Designing a minibinder for a carboxymuconolactone decarboxylase family protein

Target sequence: MNEPRLKYGQLAPNGLAKMTALEHYLNTETGLEASLLGFVRLKISLMNGCEYCVRVHTAELKKMNETKKRVADVGDWRGSEAYTKRERAALAWAEGVTNIQEGHAPDAVYDELREHFDEVETVNLTLAITTMNAWNRIAISLGRGPEQESSGQGVAALTGATEPGGVKG

Starting binder: SENERLLRRLARQVKRTKRQIEYAAKKKRKSKGKEAEKYAAAIVRLTKRLINLVARYGKTERKVDEERAAQ

Here is the predicted structure of the unmutated complex.
């Protein structure tokens, strides 16, 4: 069993609490579909290689009663017919923003996104994408990223960015 | 220990507060005028509470780990 490099939730509790509140805003106040956010978060976690985060968001989608096929295919969503045009646009945008250095979120991807997301939705989706990247990067750099261990215990598990469903009580 | 009991209580309070925000957000979307404003104000208050509770959880967890390491 691996210990994290740093227990960041204990060392910067006020900062992580604000990230928790931001995550909860994204889940509850934006009107973005829970399944859409779940697939976007799983895709980003696969791209960044956060194994803990992949497990968390896979479990989250299963609790939403998403099919095994839709969950299994999201890493290679272009090769699957299991997604709506709205979901495909969001997944392409997630790639473009996550790999920001590779194309600076290309205009063509943005234009396709705007066919399915209004201005407010676009900003909130982009915020969800950047926030998931932040969670992945903290978990990988300060947790214990490359190994399949319980590196997200404690505050991170409580905060909902990496927790399936609500907070246990 | 007292800190371990507090940790469990804080986790329950975080869960409850998250549910209260979720409920208020649903009601705000279905409301107009002053009713929507009341739910918006509730979300602001509950979010401040959520931030406080999660921060206290992290601080309390640190104390629990320190107690265990001292034994």
């Amino acid at each position: 069993m691996n210990e994290p490099r740093l227990k960041y939730g204990q060392l910067a509790p006020n900062g992580l609490a604000k990230m928790t509140a931001l995550e909860h805003y994204l889940n509850t106040e934006t009107g973005l579909e829970a399944s859409l956010l779940g697939f976007v978060r799983l895709k980003i976690s696969l791209m960044n290689g956060c194994e803990y985060c992949v497990r968390v968001h896979t479990a989250e989608l299963k609790k939403m009663n998403e099919t095994k096929k839709r969950v299994a295919d999201v890493g290679d969503w272009r090769g699957s017919e299991a997604y709506t045009k709205r979901e495909r646009a969001a997944l392409a945008w997630a790639e473009g923003v996550t790999n920001i250095q590779e194309g600076h979120a290309p205009d063509a991807v943005y234009d396709e996104l705007r066919e399915h997301f209004d201005e407010v939705e676009t900003v909130n989706l982009t915020l969800a994408i950047t926030t998931m990247n932040a969670w992945n990067r903290i978990a990988i750099s300060l947790g214990r990223g490359p190994e399949q261990e319980s590196s997200g215990q404690g505050v991170a598990a409580l905060t909902g960015a990496t927790e399936p469903g609500g907070v246990k009580g | 220990s007292e800190n371990e009991r507090l940790l469990r209580r804080l986790a329950r309070q975080v869960k409850r507060t998250k549910r209260q925000i979720e409920y208020a957000a649903k009601k705000k979307r279905k409301s107009k005028g002053k009713e929507a404003e009341k739910y918006a104000a509730a979300i602001v208050r509950l979010t401040k509470r959520l931030i406080n509770l999660v921060a206290r959880y992290g601080k309390t967890e640190r104390k629990v780990d320190e107690e265990r390491a001292a034994q």

Every structure and outcome here is a computed prediction, and no binding has been measured.

1. Problem: What does T47V, in the binder's second helix, do to the starting design? Solution: The variant is far less likely to bind, by the model. Thr47 only grazes the target's Ala21, and with valine there the binder can no longer be placed reliably. Valine is about the same size but has a methyl in place of the hydroxyl. So faint a contact does not explain the loss. The starting design remains the parent, the best design so far.

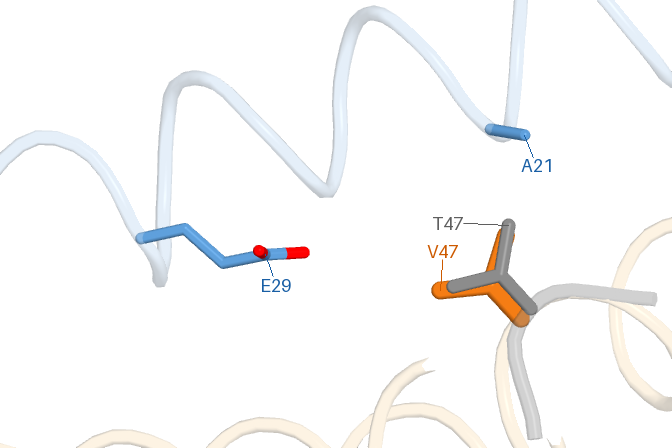
T47V beside the target's Ala21 and Glu29, with the old side chain gray, the new one orange and target residues blue. Dashes in these pictures mark polar contacts in a single prediction; a bond that most other predictions lack is treated as absent in the text.

2. Problem: How does the binder fare with R12K and A25Y in its first helix and I51A in its second? Solution: Its predicted chance of binding falls sharply. In the parent, Arg12 has no lasting contact, Ala25 brushes the target's Thr28 and Glu29, and Ile51 rests on the target's Ala17, Lys18 and Ala21. The variant has no dependable binding position. Trimming Ile51 may remove useful nonpolar surface, or tyrosine may crowd the interface, but the effects cannot be separated.

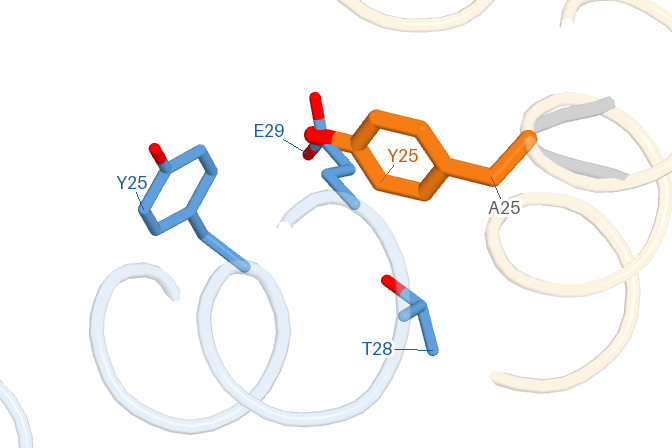
A25Y near the target's Tyr25, Thr28 and Glu29, with the variant laid onto the parent's pose.

3. Problem: What follows from shortening side chains in both helices with R29A and E61D? Solution: The model rates this variant more likely to bind. The binder's Arg29 has a hydrogen bond to the backbone of the target's Thr28, which alanine gives up. Glu61 only leans on the target's Gln10, while Asp61 keeps that contact and adds a hydrogen bond. The shorter acid may meet the glutamine's amide at a better angle, though neither swap is tested alone. Both pass into the new parent.

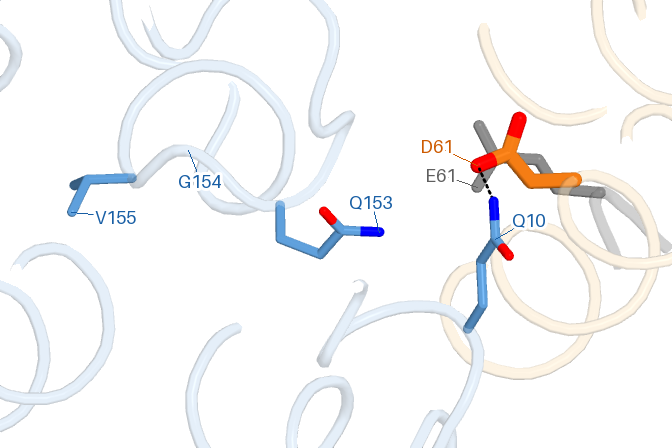
E61D with the target's Gln10, Gln153, Gly154 and Val155.

4. Problem: What happens when G58L adds a side chain to the second helix? Solution: Binding becomes far more likely, by the model. Gly58 scarcely reaches the target's Gly9, Gln10 and Pro13, whereas leucine nestles against Gly9, Pro13, Gly154 and Val155. It probably fills an empty space with nonpolar surface, and it also favors a helix more than glycine does. Elsewhere, the binder's Leu50 gains the target's Ala21, Ala55 loses the target's Asn14, and Asp61 keeps only its hydrogen bond to Gln10. The variant becomes the parent.

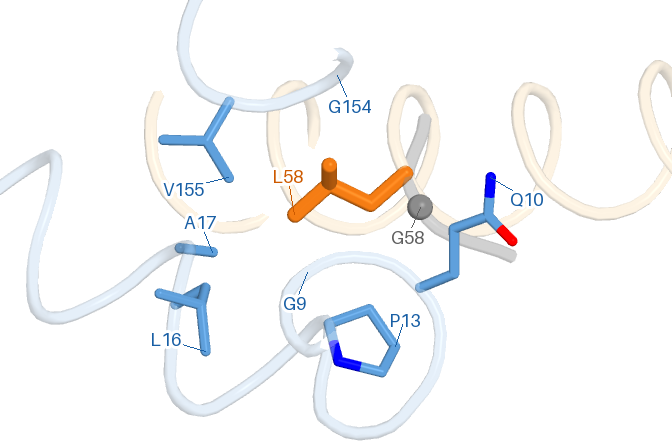
G58L among the target's Gly9, Gln10, Pro13, Gly154 and Val155.

5. Problem: How does the second helix respond to the acid introduced by I51D? Solution: By the model, the variant is much less likely to bind. Ile51 lies against the target's Lys18 and Ala21, and with aspartate no convincing complex forms. A nearby lysine might seem to invite an acid, but much of a lysine side chain is hydrocarbon. This spot appears to need a nonpolar branch.

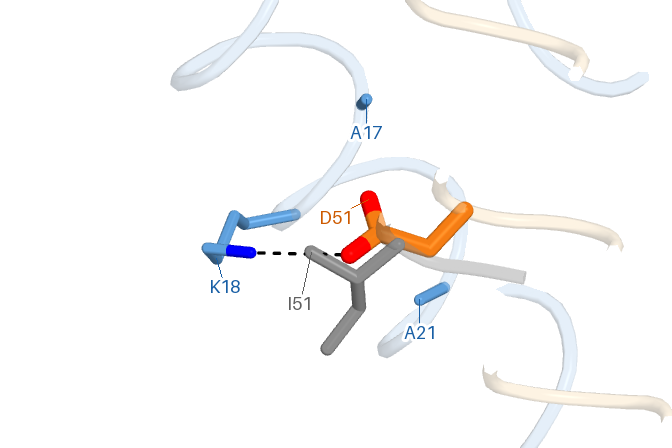
I51D facing the target's Ala17, Lys18 and Ala21.

6. Problem: What is the effect of L50F and R68K, both in the second helix? Solution: The pair lowers the modelled likelihood of binding. Leu50 sits against the target's Ala21 and His24, while phenylalanine touches Thr20 and Ala21 and loses the histidine. Binder position 68 makes no lasting contact with either side chain. The rigid ring may fit less well than leucine, although R68K could contribute.

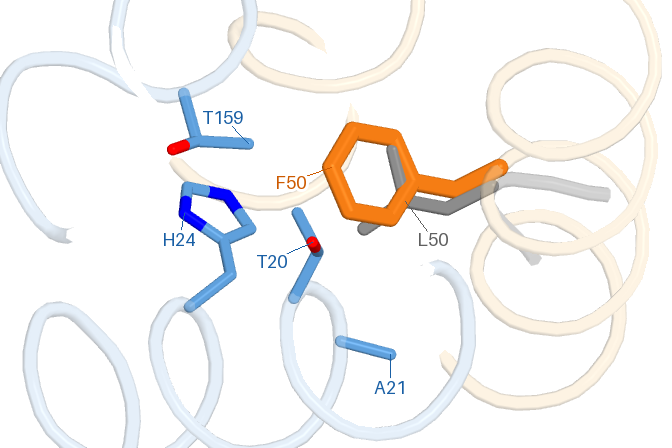
L50F near the target's Thr20, Ala21 and His24.

7. Problem: What if R68K comes with R8H and I21L in the first helix? Solution: This variant is less likely to bind than the parent, by the model. Binder positions 8 and 68 stay clear of the target, and Leu21 meets the target's His24 just as Ile21 does. The contacts do not account for the decline, and the parent stands.

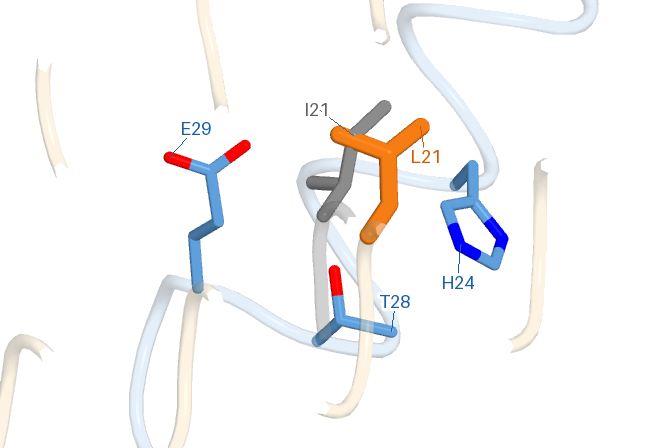
I21L beside the target's His24, Thr28 and Glu29.

8. Problem: What comes of K18M and A29M in the first helix, together with K59R in the second? Solution: The model now finds binding more likely. Like the binder's Lys18, Met18 lies against the target's His24 and shares a backbone hydrogen bond with it, though the lysine's bond to the backbone of the target's Leu158 is gone. Met29 reaches the target's Glu29, which alanine does not. Arg59 keeps the lysine's contact with the target's Pro13 and adds a hydrogen bond to Asn14. Methionine may suit the histidine ring by offering length without charge, but the gain belongs to the swaps together. The new parent carries all three.

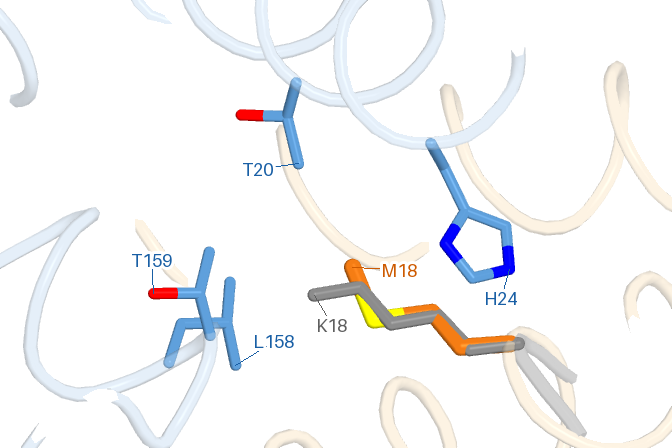
K18M with the target's Thr20, His24, Leu158 and Thr159.

9. Problem: What does L50S, a small polar swap in the second helix, do? Solution: It leaves the binder less likely to bind, by the model. Serine loses leucine's hold on the target's Ala21 and His24. The binder's Val54 also loses the target's Thr20, and Arg59 loses its hydrogen bond to Asn14. Taken with the phenylalanine variant, this suggests that position 50 needs a nonpolar side chain of about leucine's size and shape.

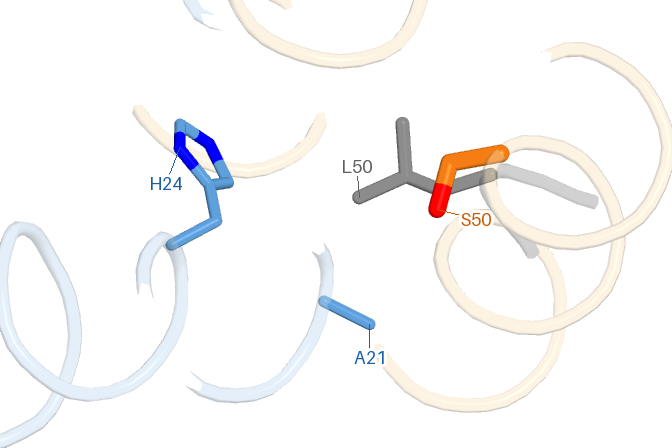
L50S opposite the target's Ala21 and His24.

10. Problem: How do V14M and I21T in the first helix fare alongside T47F in the second? Solution: The modelled chance of binding drops steeply. Binder position 14 trades the target's Leu158 for Val167, and Thr21 retains the target's His24. Where Thr47 grazes the target's Ala21, phenylalanine presses on Ala21, His24 and Tyr25. Meanwhile, the binder's Ala25, Leu50 and Ile51 lose the target's Glu29, Ala21 and Lys18, respectively. The ring may wedge its neighbors away, though no swap can be singled out.

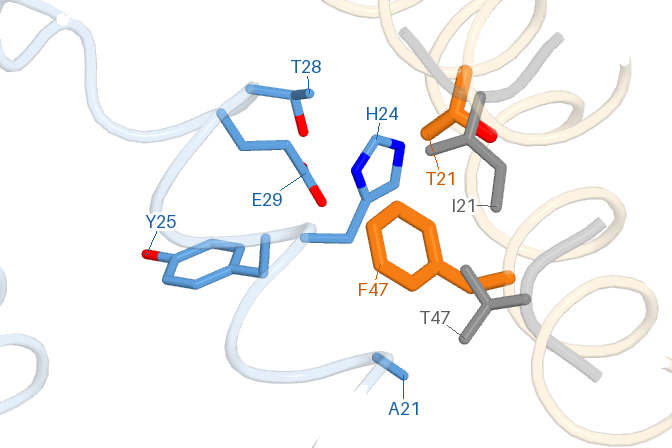
T47F and I21T near the target's Ala21, His24 and Tyr25.

11. Problem: What results from I21W in the first helix with I43G and Y57M in the second? Solution: Binding is less likely, by the model. Ile21 touches only the target's His24, while tryptophan spreads over Ala21, His24, Tyr25 and Glu29 and hydrogen-bonds to Glu29. Gly43 gives up isoleucine's faint touch on Glu29. Met57 keeps tyrosine's contact with the target's Leu158 and adds Val155 and Thr159. The binder's Leu7 gains Leu158, Ala11 gains Thr159, Val14 shifts from Leu158 to Thr159, and Leu50 loses His24. A broader interface need not be a better one: the lost contacts may matter more, or glycine may loosen the helix.

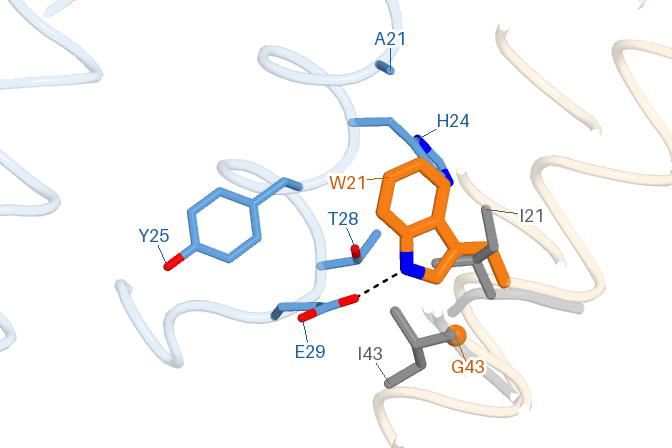
I21W and I43G near the target's Ala21, His24, Tyr25 and Glu29.

12. Problem: What happens with A25D in the first helix, plus I43L and D61L in the second? Solution: The variant is far less likely to bind, and the model cannot settle on a placement. In the parent, Ala25 rests on the target's Thr28 and Glu29, Ile43 skims Glu29, and Asp61 hydrogen-bonds to the target's Gln10. Aspartate at 25 would put like charges side by side, and leucine at 61 cannot make the side-chain bond. Either could contribute.

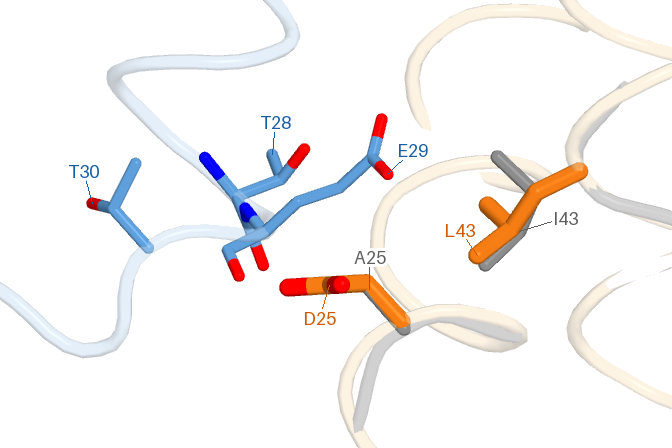
A25D and I43L near the target's Thr28, Glu29 and Thr30, with the variant laid onto the parent's pose.

13. Problem: Does M29Q, in the first helix, make a difference? Solution: By the model, the variant is about as likely to bind as the parent. Met29 touches the target's Glu29, while the more polar glutamine holds no lasting contact. That contact therefore seems to add little. The parent keeps methionine.

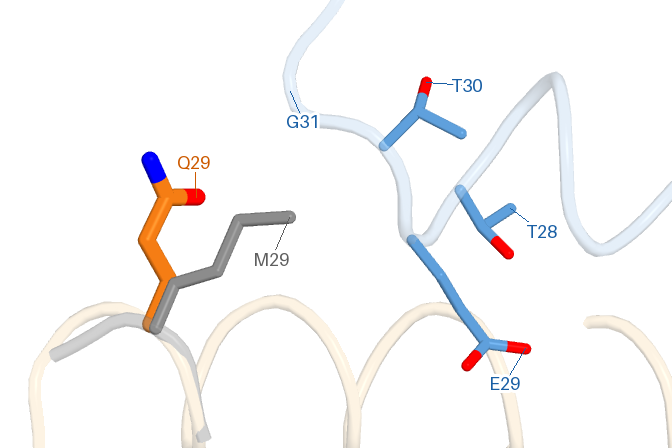
M29Q beside the target's Thr28, Glu29, Thr30 and Gly31.

14. Problem: What does D65W do near the end of the second helix? Solution: It makes binding less likely, by the model. Asp65 forms a salt bridge with the target's Lys7 and a hydrogen bond with Gln10. Tryptophan loses both and merely rests against Lys7. These polar partners seem better served by a negative charge than by a large ring.

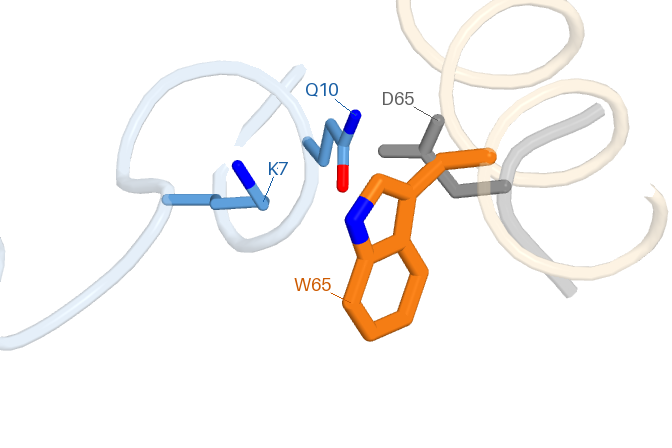
D65W with the target's Lys7 and Gln10.

15. Problem: How does the binder take V14P in the first helix and L50Y in the second? Solution: The model judges it much less likely to bind. The parent's Val14 covers the target's Leu158, and Leu50 covers Ala21 and His24, but the variant finds no reliable position. Proline lacks the backbone hydrogen a helix needs, and tyrosine brings a ring where phenylalanine also accompanies a decline. Both are plausible causes.

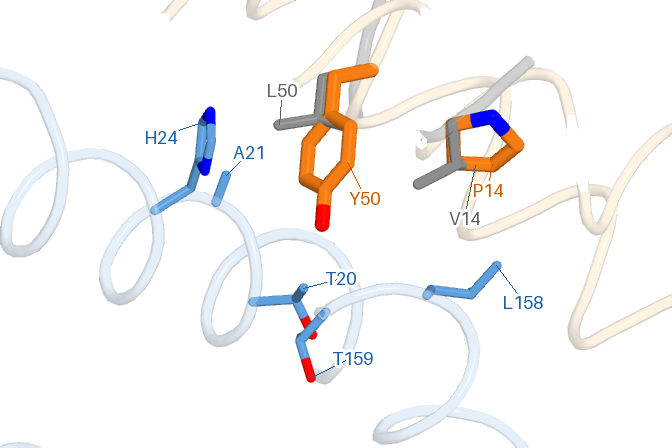
L50Y and V14P near the target's Thr20, Ala21, His24 and Leu158.

16. Problem: What follows from the adjacent swaps D61N and R62Y in the second helix? Solution: The predicted likelihood of binding falls a long way. Asp61 hydrogen-bonds to the target's Gln10, which asparagine hardly reaches. Tyr62 leans on Gln10 as Arg62 does. Losing the bond may matter, as may removing both charges, but neither swap is isolated.

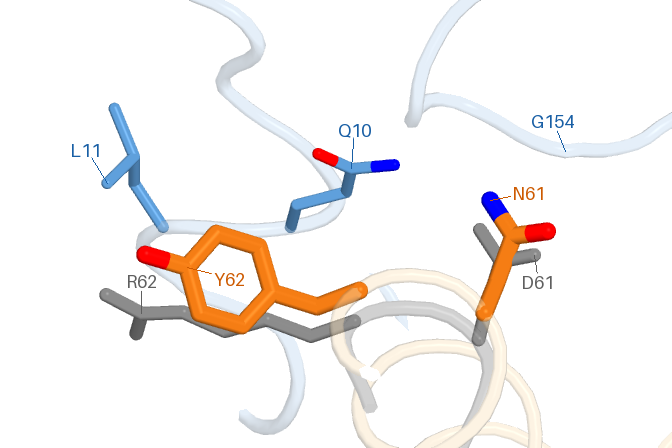
D61N and R62Y near the target's Gln10, Leu11 and Gly154.

17. Problem: What is the effect of V54D, midway along the second helix? Solution: This binder is far less likely to bind, by the model. Val54 fits among the target's Ala17, Thr20 and Leu158, and with aspartate the complex becomes uncertain. A charge in these largely nonpolar surroundings would probably shed its water without finding a partner.

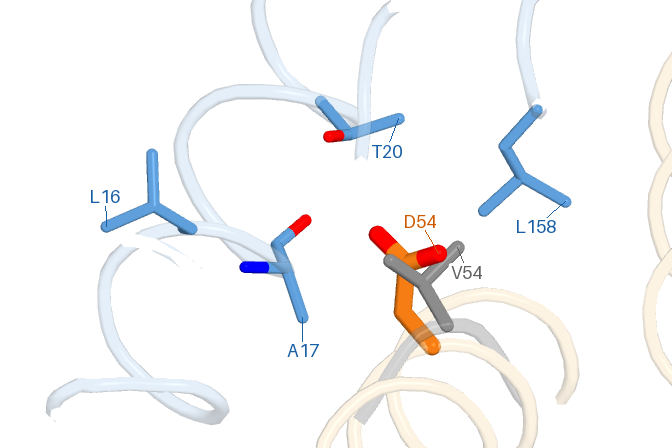
V54D among the target's Ala17, Thr20 and Leu158, with the variant laid onto the parent's pose.

18. Problem: How does R59M, in the second helix, compare with the parent? Solution: The modelled chance of binding is essentially unchanged. Methionine keeps arginine's contact with the target's Pro13 but loses the hydrogen bond to Asn14. That bond appears dispensable when a long side chain still covers the proline. Arg59 stays.

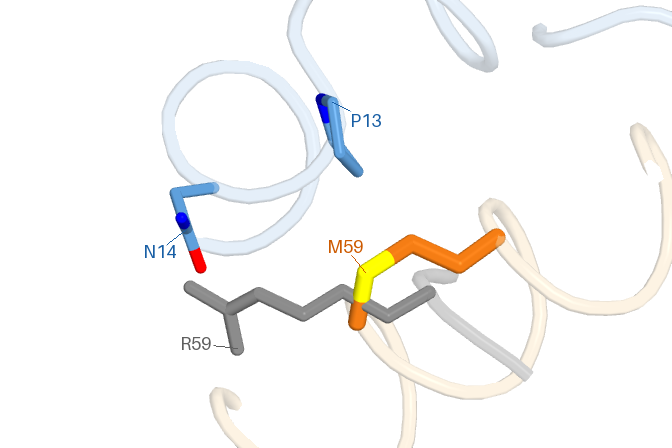
R59M beside the target's Pro13 and Asn14.

The best design is variant 8, which differs from the start by K18M, R29M, G58L, K59R and E61D. The model places it confidently and rates it far more likely to bind than the starting binder.

Final binder: SENERLLRRLARQVKRTMRQIEYAAKKKMKSKGKEAEKYAAAIVRLTKRLINLVARYLRTDRKVDEERAAQ

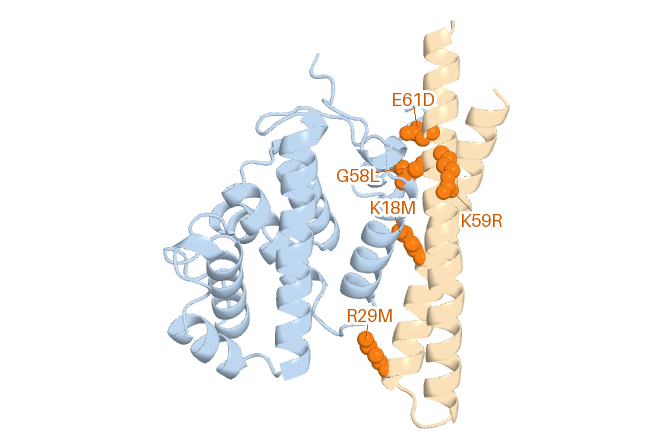
The whole final complex, with the target pale blue, the binder pale orange and side chains that differ from the start as orange spheres.

The predictions favor a nonpolar strip on the binder's second helix. Leu50, Ile51 and Val54 cover the target from Ala17 to His24, and Leu58, the clearest single gain, lies against the target's Gly9, Pro13 and Val155. On the first helix, Met18 and Ile21 meet the target's His24, and Val14 covers its Leu158, though these swaps are never tested alone.

At the polar end, the predictions favor Asp65 for the target's Lys7 and Gln10, and probably Asp61 for Gln10. Binder positions 29 and 59 are more forgiving, accepting glutamine and methionine respectively.

The model argues against acids at binder positions 51 and 54, serine at 50, valine in place of Thr47 and tryptophan in place of Asp65. Combined swaps also suggest caution with rings at 47 or 50, bulk or negative charge at 25, and proline within a helix.